# Mutating a minibinder against a TlpA family protein disulfide reductase

The target, a TlpA family protein disulfide reductase from Accumulibacter sp.: MRRAVLSPPRRRAGSGCRMLLLLACALTQAAAAAELRAVPARPLPAAAAGTSLDAKLAALAGRPVIINFWASWCEPCRDEMPALQHLGARWREQRLAVLTVAVADQRARLDAFLTAHAIELPVIDDREQQLSRALGVRLLPTTLVLDHQHRTRLRAEGAIDWHSAAVSQRLRSVLARPPR

The starting binder, 75 residues long: MIREELLEYISEEDVDEIFEEFSKKNPDSKIVGNNVIEEGDTLTVFLLAKNLKENAAALYMYEYYRDGDKWVEKE

Folding the sequences together gives this model.
């Protein structure tokens, strides 16, 4: 079978508006929130060493960390950002830090989105998906919760209801467990 | 919206074919995002597709290299 060959766009102005209005009665169903599930406690893979993630984690030694993988063109990722942005304040006593990794995004679009939505979370640029591949992240959004030794303890694939009692209970069990 | 960025690089007919081929291979998924990154002689097309029963979206990547005024799929 031949490889796909893509043609350039036509240079004609004129978006012919083909108005075939099918009034579909859309049954909107709320998507179920993702589960924040326990995983075997493991350090981050060696492939993450020497990355900007590695440097940011070194600056956060002794603090639990949430790492959220997202993209500015990913709608479910954007939907959880307001709650994610406030997690540090909500879990201040546990010294929770929140880092984000922008996957397969363009710097100009990423910066425009952050400015337009007043997002102040740290963003690690993963345009080429090096970090996401090294950490086995194939779904967006994906969230990793690291304990104070920076071992991964919880994982979610999909947007999380960060205010739910279930999520709060899972976070408390991980964030409140410093080793002696 | 969802298709507009691709149409800056690729004919509407080819965009429709990409989406149709994806849907044929992934019948339980809905495309919920796309991105395109041109860098030198490489064009990378990203599709984000959500399984209808889940709220997570899987990232798909298609790479092309420039051949004249066209883009040819990289194996």
């Amino acid at each position: 079978m031949r490889r796909a060959v893509l043609s350039p766009p036509r240079r004609r102005a004129g978006s012919g508006c083909r108005m075939l209005l099918l009034l579909a009665c859309a049954l909107t169903q709320a998507a179920a929130a993702a589960e924040l599930r326990a995983v075997p406690a493991r350090p981050l893979p060696a492939a993450a060493a020497g990355t900007s993630l590695d440097a940011k984690l070194a600056a956060l030694a002794g603090r639990p960390v949430i790492i959220n993988f997202w993209a500015s063109w990913c709608e479910p990722c954007r939907d959880e950002m307001p709650a994610l942005q406030h997690l540090g304040a909500r879990w201040r006593e546990q010294r929770l830090a929140v880092l984000t990794v922008a996957v397969a995004d363009q710097r100009a679009r990423l910066d425009a989105f952050l400015t337009a939505h007043a997002i102040e979370l740290p963003v690690i640029d993963d345009r080429e998906q090096q970090l996401s591949r090294a950490l086995g992240v194939r779904l967006l959004p994906t969230t990793l919760v690291l304990d104070h030794q920076h071992r991964t303890r919880l994982r979610a694939e999909g947007a999380i209801d960060w205010h739910s009692a279930a999520v709060s209970q899972r976070l408390r069990s991980v964030l409140a467990r410093p080793p002696r | 919206m969802i298709r507009e960025e691709l149409l800056e690089y690729i004919s509407e007919e080819d965009v429709d074919e990409i989406f149709e081929e994806f849907s044929k291979k992934n019948p339980d998924s809905k495309i919920v995002g796309n991105n395109v990154i041109e860098e030198g002689d490489t064009l990378t097309v990203f599709l984000l597709a959500k399984n209808l029963k889940e709220n997570a979206a899987a990232l798909y990547m298609y790479e092309y290299y420039r051949d004249g005024d066209k883009w040819v799929e990289k194996e």

The site includes the target's N-terminal stretch from R3 to R10, a largely hydrophobic patch formed by W73, C74, L139 and L140, and a polar flank with Q106, R109, R127 and Q129. Every structure and binding outcome here comes from prediction, and none from measurement. Each trial mutates the running best, initially the starting binder, and is compared with it.

## Trial 1: E to D at position 13

Problem: Binder E13, in helix 2, forms a salt bridge with target R10. What is the predicted outcome of shortening it to D?

Solution: No meaningful shift, so the running best stands. D13 keeps the bridge, suggesting that either acid can reach.

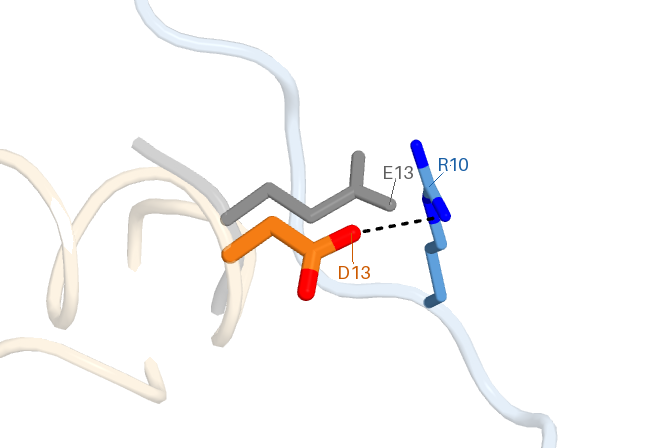
E to D at position 13 beside target R10, with the old side chain gray, the new one orange and target residues blue. These views use one predicted model apiece and draw its polar contacts as dashes; the text counts only contacts that most of the models share.

## Trial 2: N to S at position 35, N to R at 55, E to V at 75

Problem: Binder N35 touches target W73 and hydrogen-bonds to A104, Q106 and R109. Binder N55 meets target A31 and A32, and binder E75 meets target R3. Which way does predicted binding move?

Solution: Downward. S35 loses the bonds to target A104 and Q106, R55 lies along target A32 to A34, and V75 finds no lasting partner. The thinner hydrogen bonding may contribute.

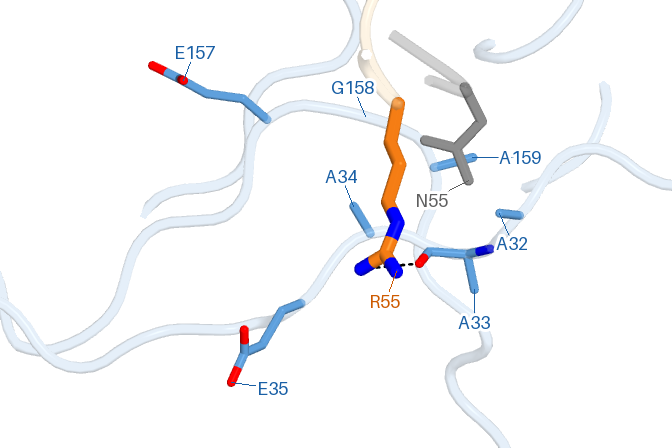
N to R at position 55, near target A32, A33 and A34.

## Trial 3: E to D at position 5, L to T at 7, A to F at 58, D to E at 69

Problem: Binder E5 bonds to target Q106 and R109. Binder L7 grazes target P9, A58 skirts R138 and L139, and D69 rests on P8. Do these mutations raise predicted binding?

Solution: They don't; they lower it sharply. D5 keeps only the salt bridge, E69 eases off target P8, and F58 settles against target L139. No single culprit can be identified.

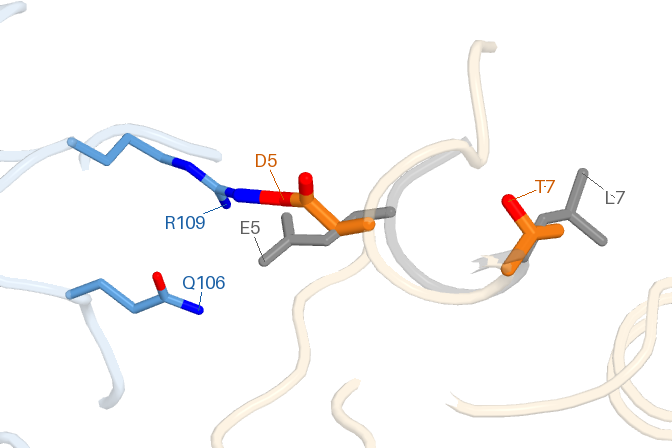
E to D at position 5 and L to T at 7, with target Q106 and R109.

## Trial 4: V to F at position 32

Problem: Binder V32, in strand 1, only brushes target W73. What is the predicted verdict on F?

Solution: Strongly detrimental. F32 finds no stable partner and the binder moves, loosening N35 from target W73 and A104. The ring probably does not fit the original arrangement.

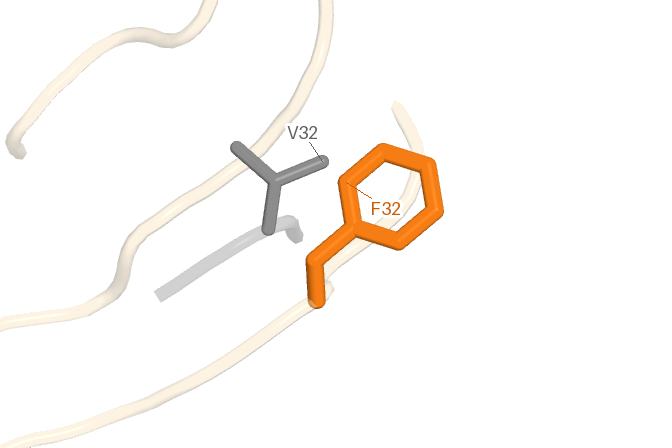
V to F at position 32, with no target residue close enough to draw.

## Trial 5: A to D at position 56, A to D at 57, K to E at 70

Problem: Binder A56 touches target L139, A57 shares a backbone hydrogen bond with L140, and K70 meets V5 and S7. Is this variant predicted to hold on more tightly?

Solution: Seemingly not; its grip loosens greatly, and the model cannot place it reliably. Acids beside the target's leucines would be costly to strip of water, one possible cause.

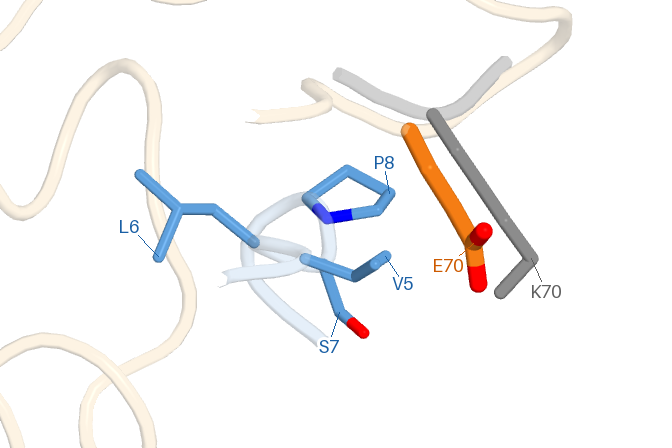
K to E at position 70, with target V5 to P8.

## Trial 6: I to E at position 10

Problem: Binder I10, in a loop, leans on target L6. What is the predicted outcome of an acid here?

Solution: No meaningful shift, and I10 stays. E10 leaves target L6 and the binder repositions, losing backbone pairing with target S7 but gaining it with target E75. These changes may offset each other.

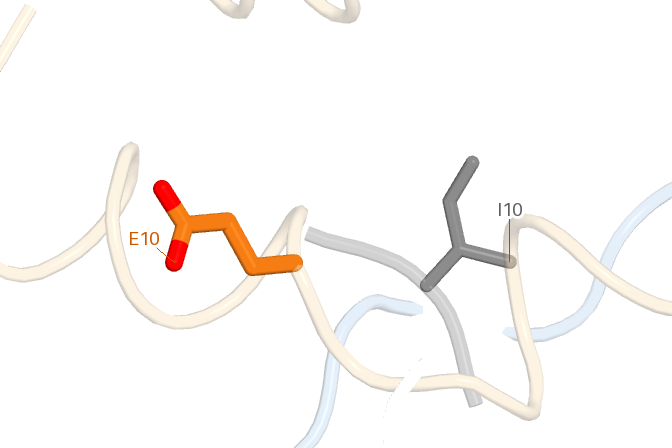
I to E at position 10, with the old binder overlaid on the new pose and no target residue within drawing range.

## Trial 7: A to V at position 57, L to I at 59, K to I at 70

Problem: Binder A57 bonds to target L140, L59 touches W73, and K70 meets V5 and S7. In which direction does modelled binding go?

Solution: Downward. V57 adds contact with target W73 and C74, I59 moves to R138 and L140, and I70 disengages. Lost hydrogen bonds to target A104 and Q106 may outweigh the added packing.

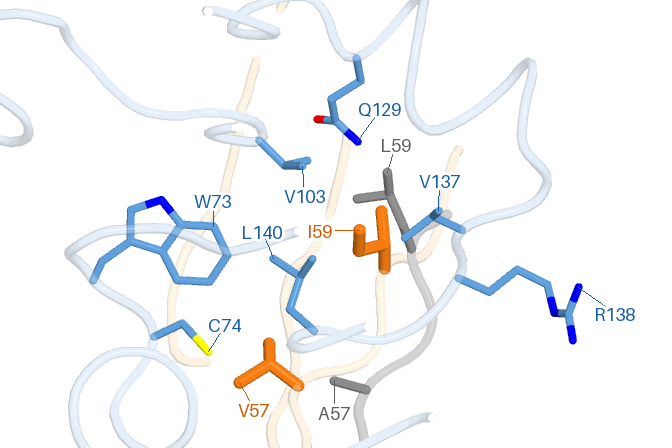
L to I at position 59 and A to V at 57, with target W73, C74, R138 and L140.

## Trial 8: V to A at position 36

Problem: Binder V36, in strand 1, hydrogen-bonds to target Q106 through its backbone. Does A raise predicted binding?

Solution: It does, and A36 enters the running best. The bond survives, while binder V32 gains backbone pairing with target E75 and contact with P76. A smaller side chain may let the strand settle better, although binder E5 loses its salt bridge.

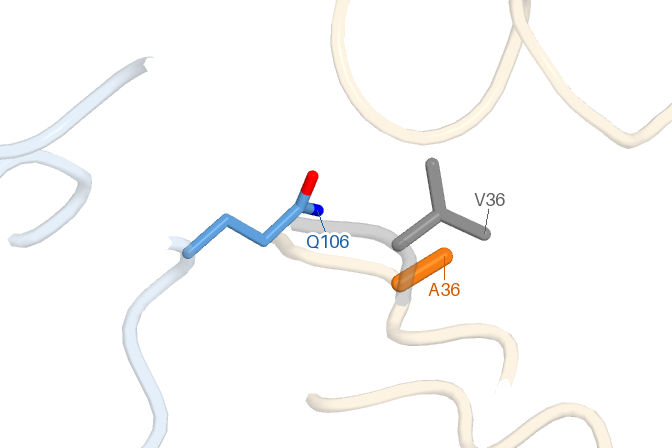
V to A at position 36, beside target Q106.

## Trial 9: E to D at position 12, A to V at 36, A to N at 57, K to E at 70

Problem: Binder E12 has no regular partner. Binder A36 bonds to target Q106, A57 to L140, and K70 meets V5 and S7. What is the modelled verdict?

Solution: Detrimental. N57 adds a bond to target L140, but E70 drops the one to S7. Binder V32 also leaves target E75, consistent with undoing the benefit of A36.

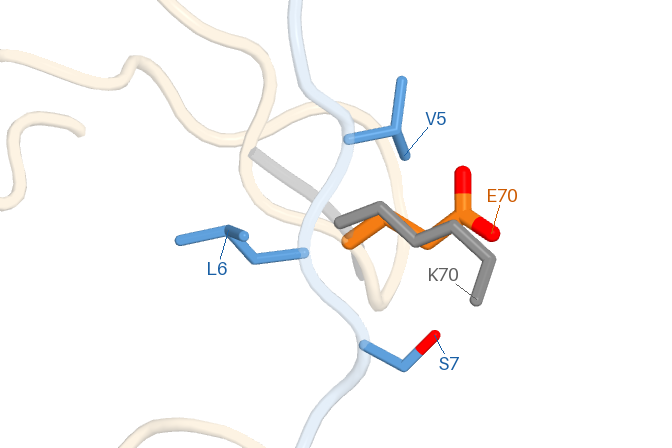
K to E at position 70, with target V5, L6 and S7.

## Trial 10: A to Q at position 57

Problem: Binder A57, in a loop, pairs its backbone with target L140. Is the Q variant expected to grip more tightly?

Solution: Seemingly not; its grip is much looser. The backbone bond disappears, and Q57 only skims target P76, L140 and their neighbours. This version of the loop apparently struggles to seat the longer side chain.

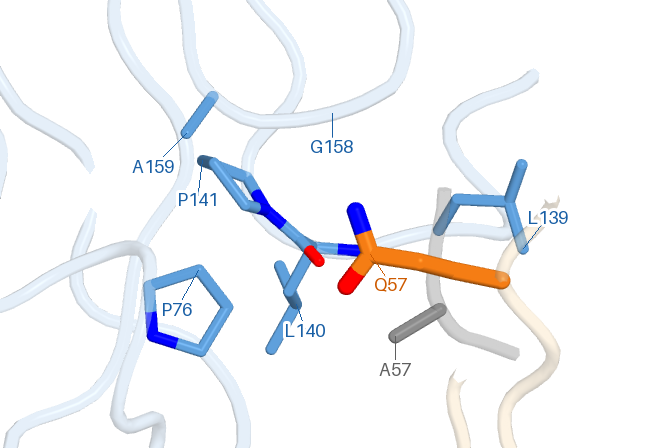
A to Q at position 57, among target P76, L139, L140 and G158.

## Trial 11: Y to D at position 9, L to Y at 47, E to Q at 73

Problem: Binder Y9 grazes target S7 to P9 and Q106, L47 brushes W73, and E73 hydrogen-bonds to the backbone of A4. What is the predicted outcome?

Solution: A reduction. Y47 stays marginal, D9 and Q73 lose contact, and the binder slides, unpairing S11 from target S7. A weaker hold on the target's N-terminal stretch is a plausible cause.

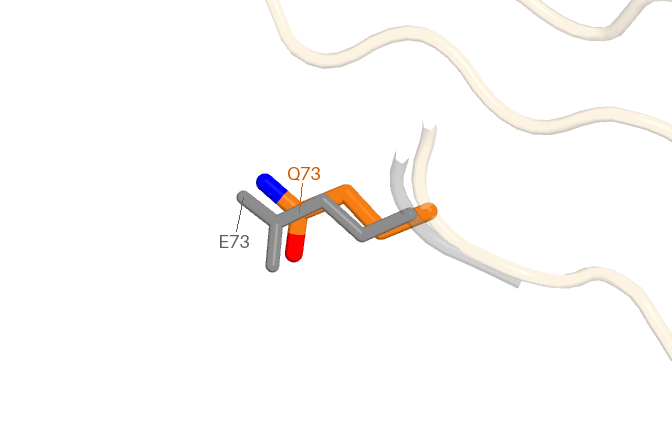
E to Q at position 73, with the old binder overlaid on the new pose and no target residue near enough to show.

## Trial 12: E to R at position 5, E to K at 8, F to H at 46, A to I at 57

Problem: Binder E5 touches target R109, and E8 forms a salt bridge with it. Binder F46 lies against target W73, A104 and Q129, and A57 bonds to L140. Which way does computed binding move?

Solution: Steeply downward, with no trustworthy placement of the binder. Positive charges at both 5 and 8 could repel target R109, but the other mutations may share the blame.

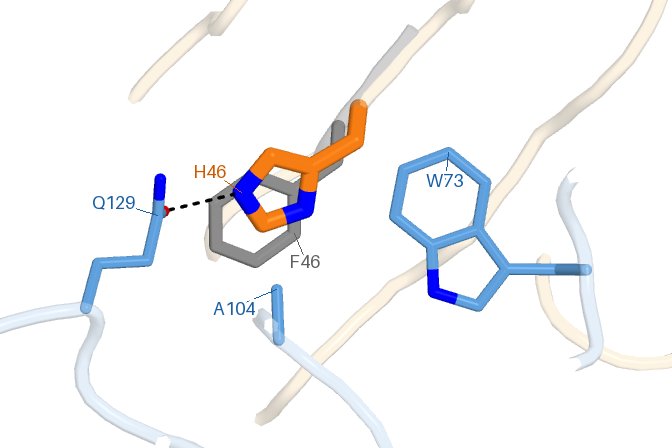
F to H at position 46, with target W73, A104 and Q129.

## Trial 13: N to S at position 55

Problem: Binder N55, in a loop, bonds to the backbone of target A32 and touches A33. Does S raise predicted binding?

Solution: It does, and S55 is carried forward. It bonds to the backbone of target A159 instead, and binder E5 regains its bridge to target R109. The short hydroxyl side chain may suit this stretch of backbone.

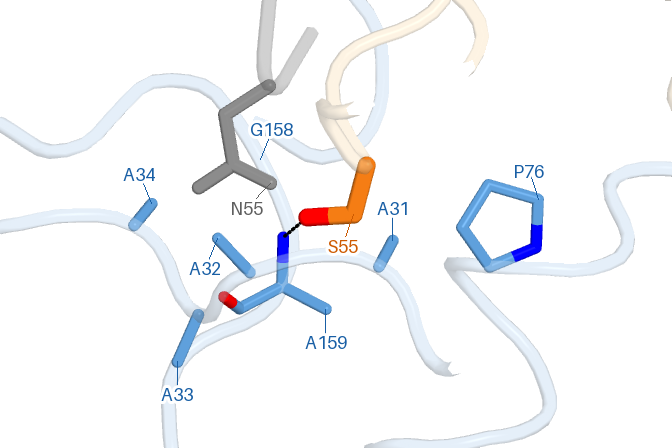
N to S at position 55, with target A31 to A34, G158 and A159.

## Trial 14: A to Q at position 57

Problem: Binder A57 still pairs with target L140, now with S55 nearby. What is the predicted verdict on Q?

Solution: Detrimental. Q57 keeps the backbone bond and reaches target P76, but binder V32 loses target E75 and P76. The glutamine may merely trade one contact for another.

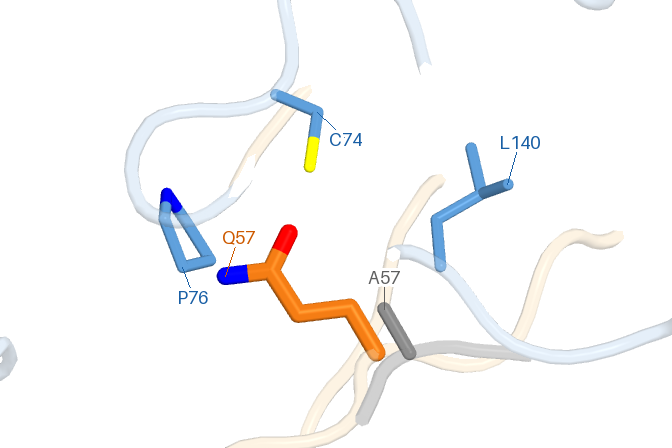
A to Q at position 57, with target C74, P76 and L140.

## Trial 15: A to G at position 56, A to Q at 57, M to T at 61

Problem: Binder A56 touches target L139 and E157, A57 bonds to L140, and M61 grazes Q129 and R133. Does this variant hold on more tightly in the model?

Solution: Seemingly yes, and all three join the running best. Q57 keeps its backbone bond and touches target P76, G56 makes only light contact, and T61 hydrogen-bonds to target Q129. Binder E54 gains a salt bridge with target R138. Since Q57 alone lowers predicted binding, G56, T61 or both must matter, with glycine perhaps letting the loop adjust.

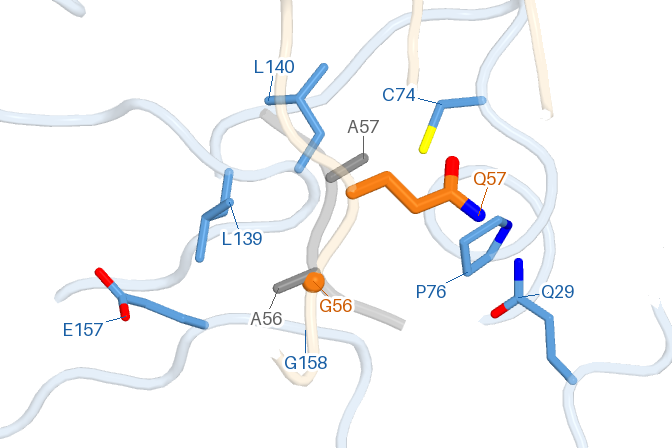
A to Q at position 57 and A to G at 56, with target P76, L139, L140 and E157.

## Trial 16: E to K at position 5, D to E at 14, E to H at 39, F to M at 46

Problem: Binder E5 forms a salt bridge with target R109, and D14 meets L6 and S7. Binder E39 pairs with target R127 near the like-charged E128, and F46 touches W73 and A104. What is the predicted outcome?

Solution: No meaningful shift, so none is kept. Both salt bridges vanish and E14 disengages, while M46 preserves the packing. The binder repositions, and new contacts with target A31 to A33 may compensate.

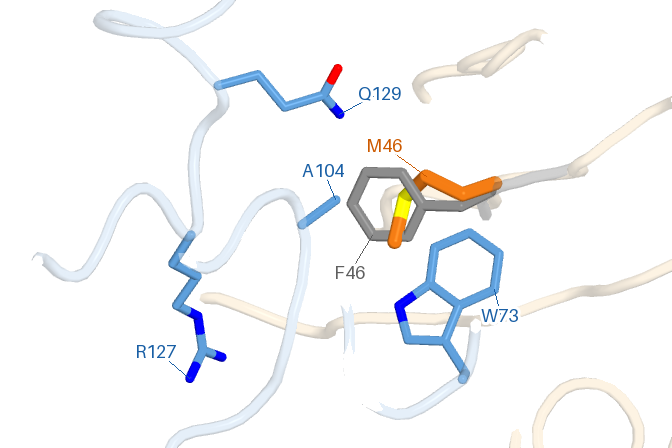
F to M at position 46, with target W73, A104, R127 and Q129.

## Trial 17: E to L at position 5, D to S at 14, N to A at 34, F to N at 46

Problem: Binder E5 pairs with target R109, D14 meets L6 and S7, N34 brushes W73, and F46 touches W73 and A104. In which direction does predicted binding go?

Solution: Upward, and all four are kept. L5 lies against target R109 while binder E8 takes over the salt bridge, and binder Y9 bonds to target Q106. S14 and A34 preserve the old contacts, and N46 adds a hydrogen bond to target Q129. The new polar bonds may help, though no mutation is isolated.

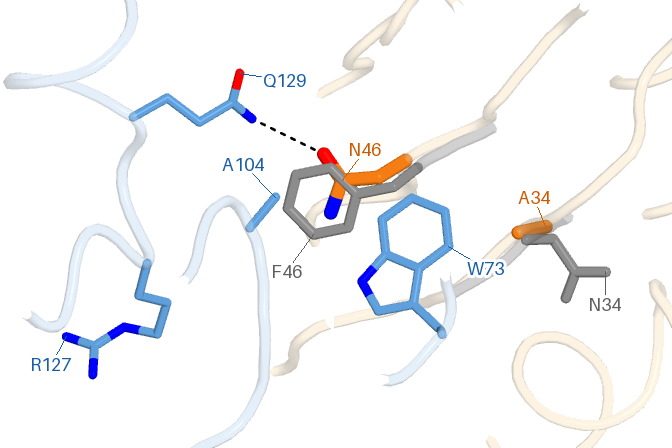
F to N at position 46 and N to A at 34, with target W73, A104, R127 and Q129.

## Trial 18: I to N at position 10

Problem: Binder I10 rests against target L6. Does N raise predicted binding?

Solution: It doesn't; it lowers it. N10 lets go and the binder moves, detaching helix 1 from target R109 and Q106. Since E is tolerated here in trial 6, isoleucine may matter more now that this helix has different contacts.

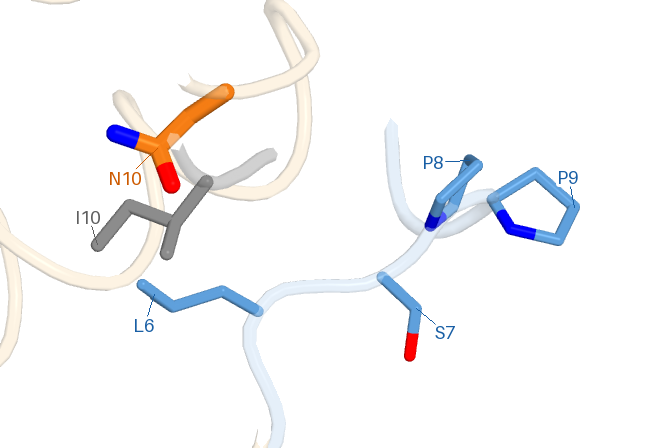
I to N at position 10, with target L6 to P9.

## What this target wants

The best design comes from trial 17 and combines the mutations of trials 8, 13, 15 and 17. Its interface is confidently modelled, and its predicted binding is far better than the starting binder's.

Its sequence: MIRELLLEYISEESVDEIFEEFSKKNPDSKIVGANAIEEGDTLTVNLLAKNLKESGQALYTYEYYRDGDKWVEKE

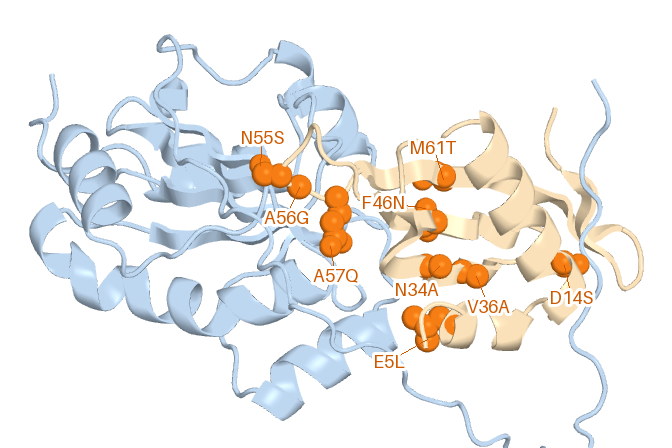
The final complex, with the target pale blue, the binder pale orange and side chains that differ from the start as orange spheres.

The predictions favor a binder that pairs with the target's backbone: binder S11, W71 and E73 along the target's N-terminal stretch, and binder G56, Q57 and L59 against target E157, L140 and R138. Hydrophobic side chains complete the fit, with binder I10, I18, Y64 and W71 around target L6, and binder L48 and L59 on target W73.

The polar surfaces suit matching partners. Binder N35 bonds to target A104, Y9 to Q106, and N46 and T61 to Q129. Acids at binder positions 8, 13, 39 and 54 meet the target's arginines, though not every salt bridge appears essential. Small residues are favored individually at binder positions 36 and 55, whereas Q57 is favored only alongside G56 and T61.

The predictions argue against an aromatic ring at binder position 32, enlarging 57 on its own, and N at 10 in the final design. With less certainty, because they come from combined mutations, they also discourage paired acids at 56 and 57, paired positive charges at 5 and 8, and replacing K70.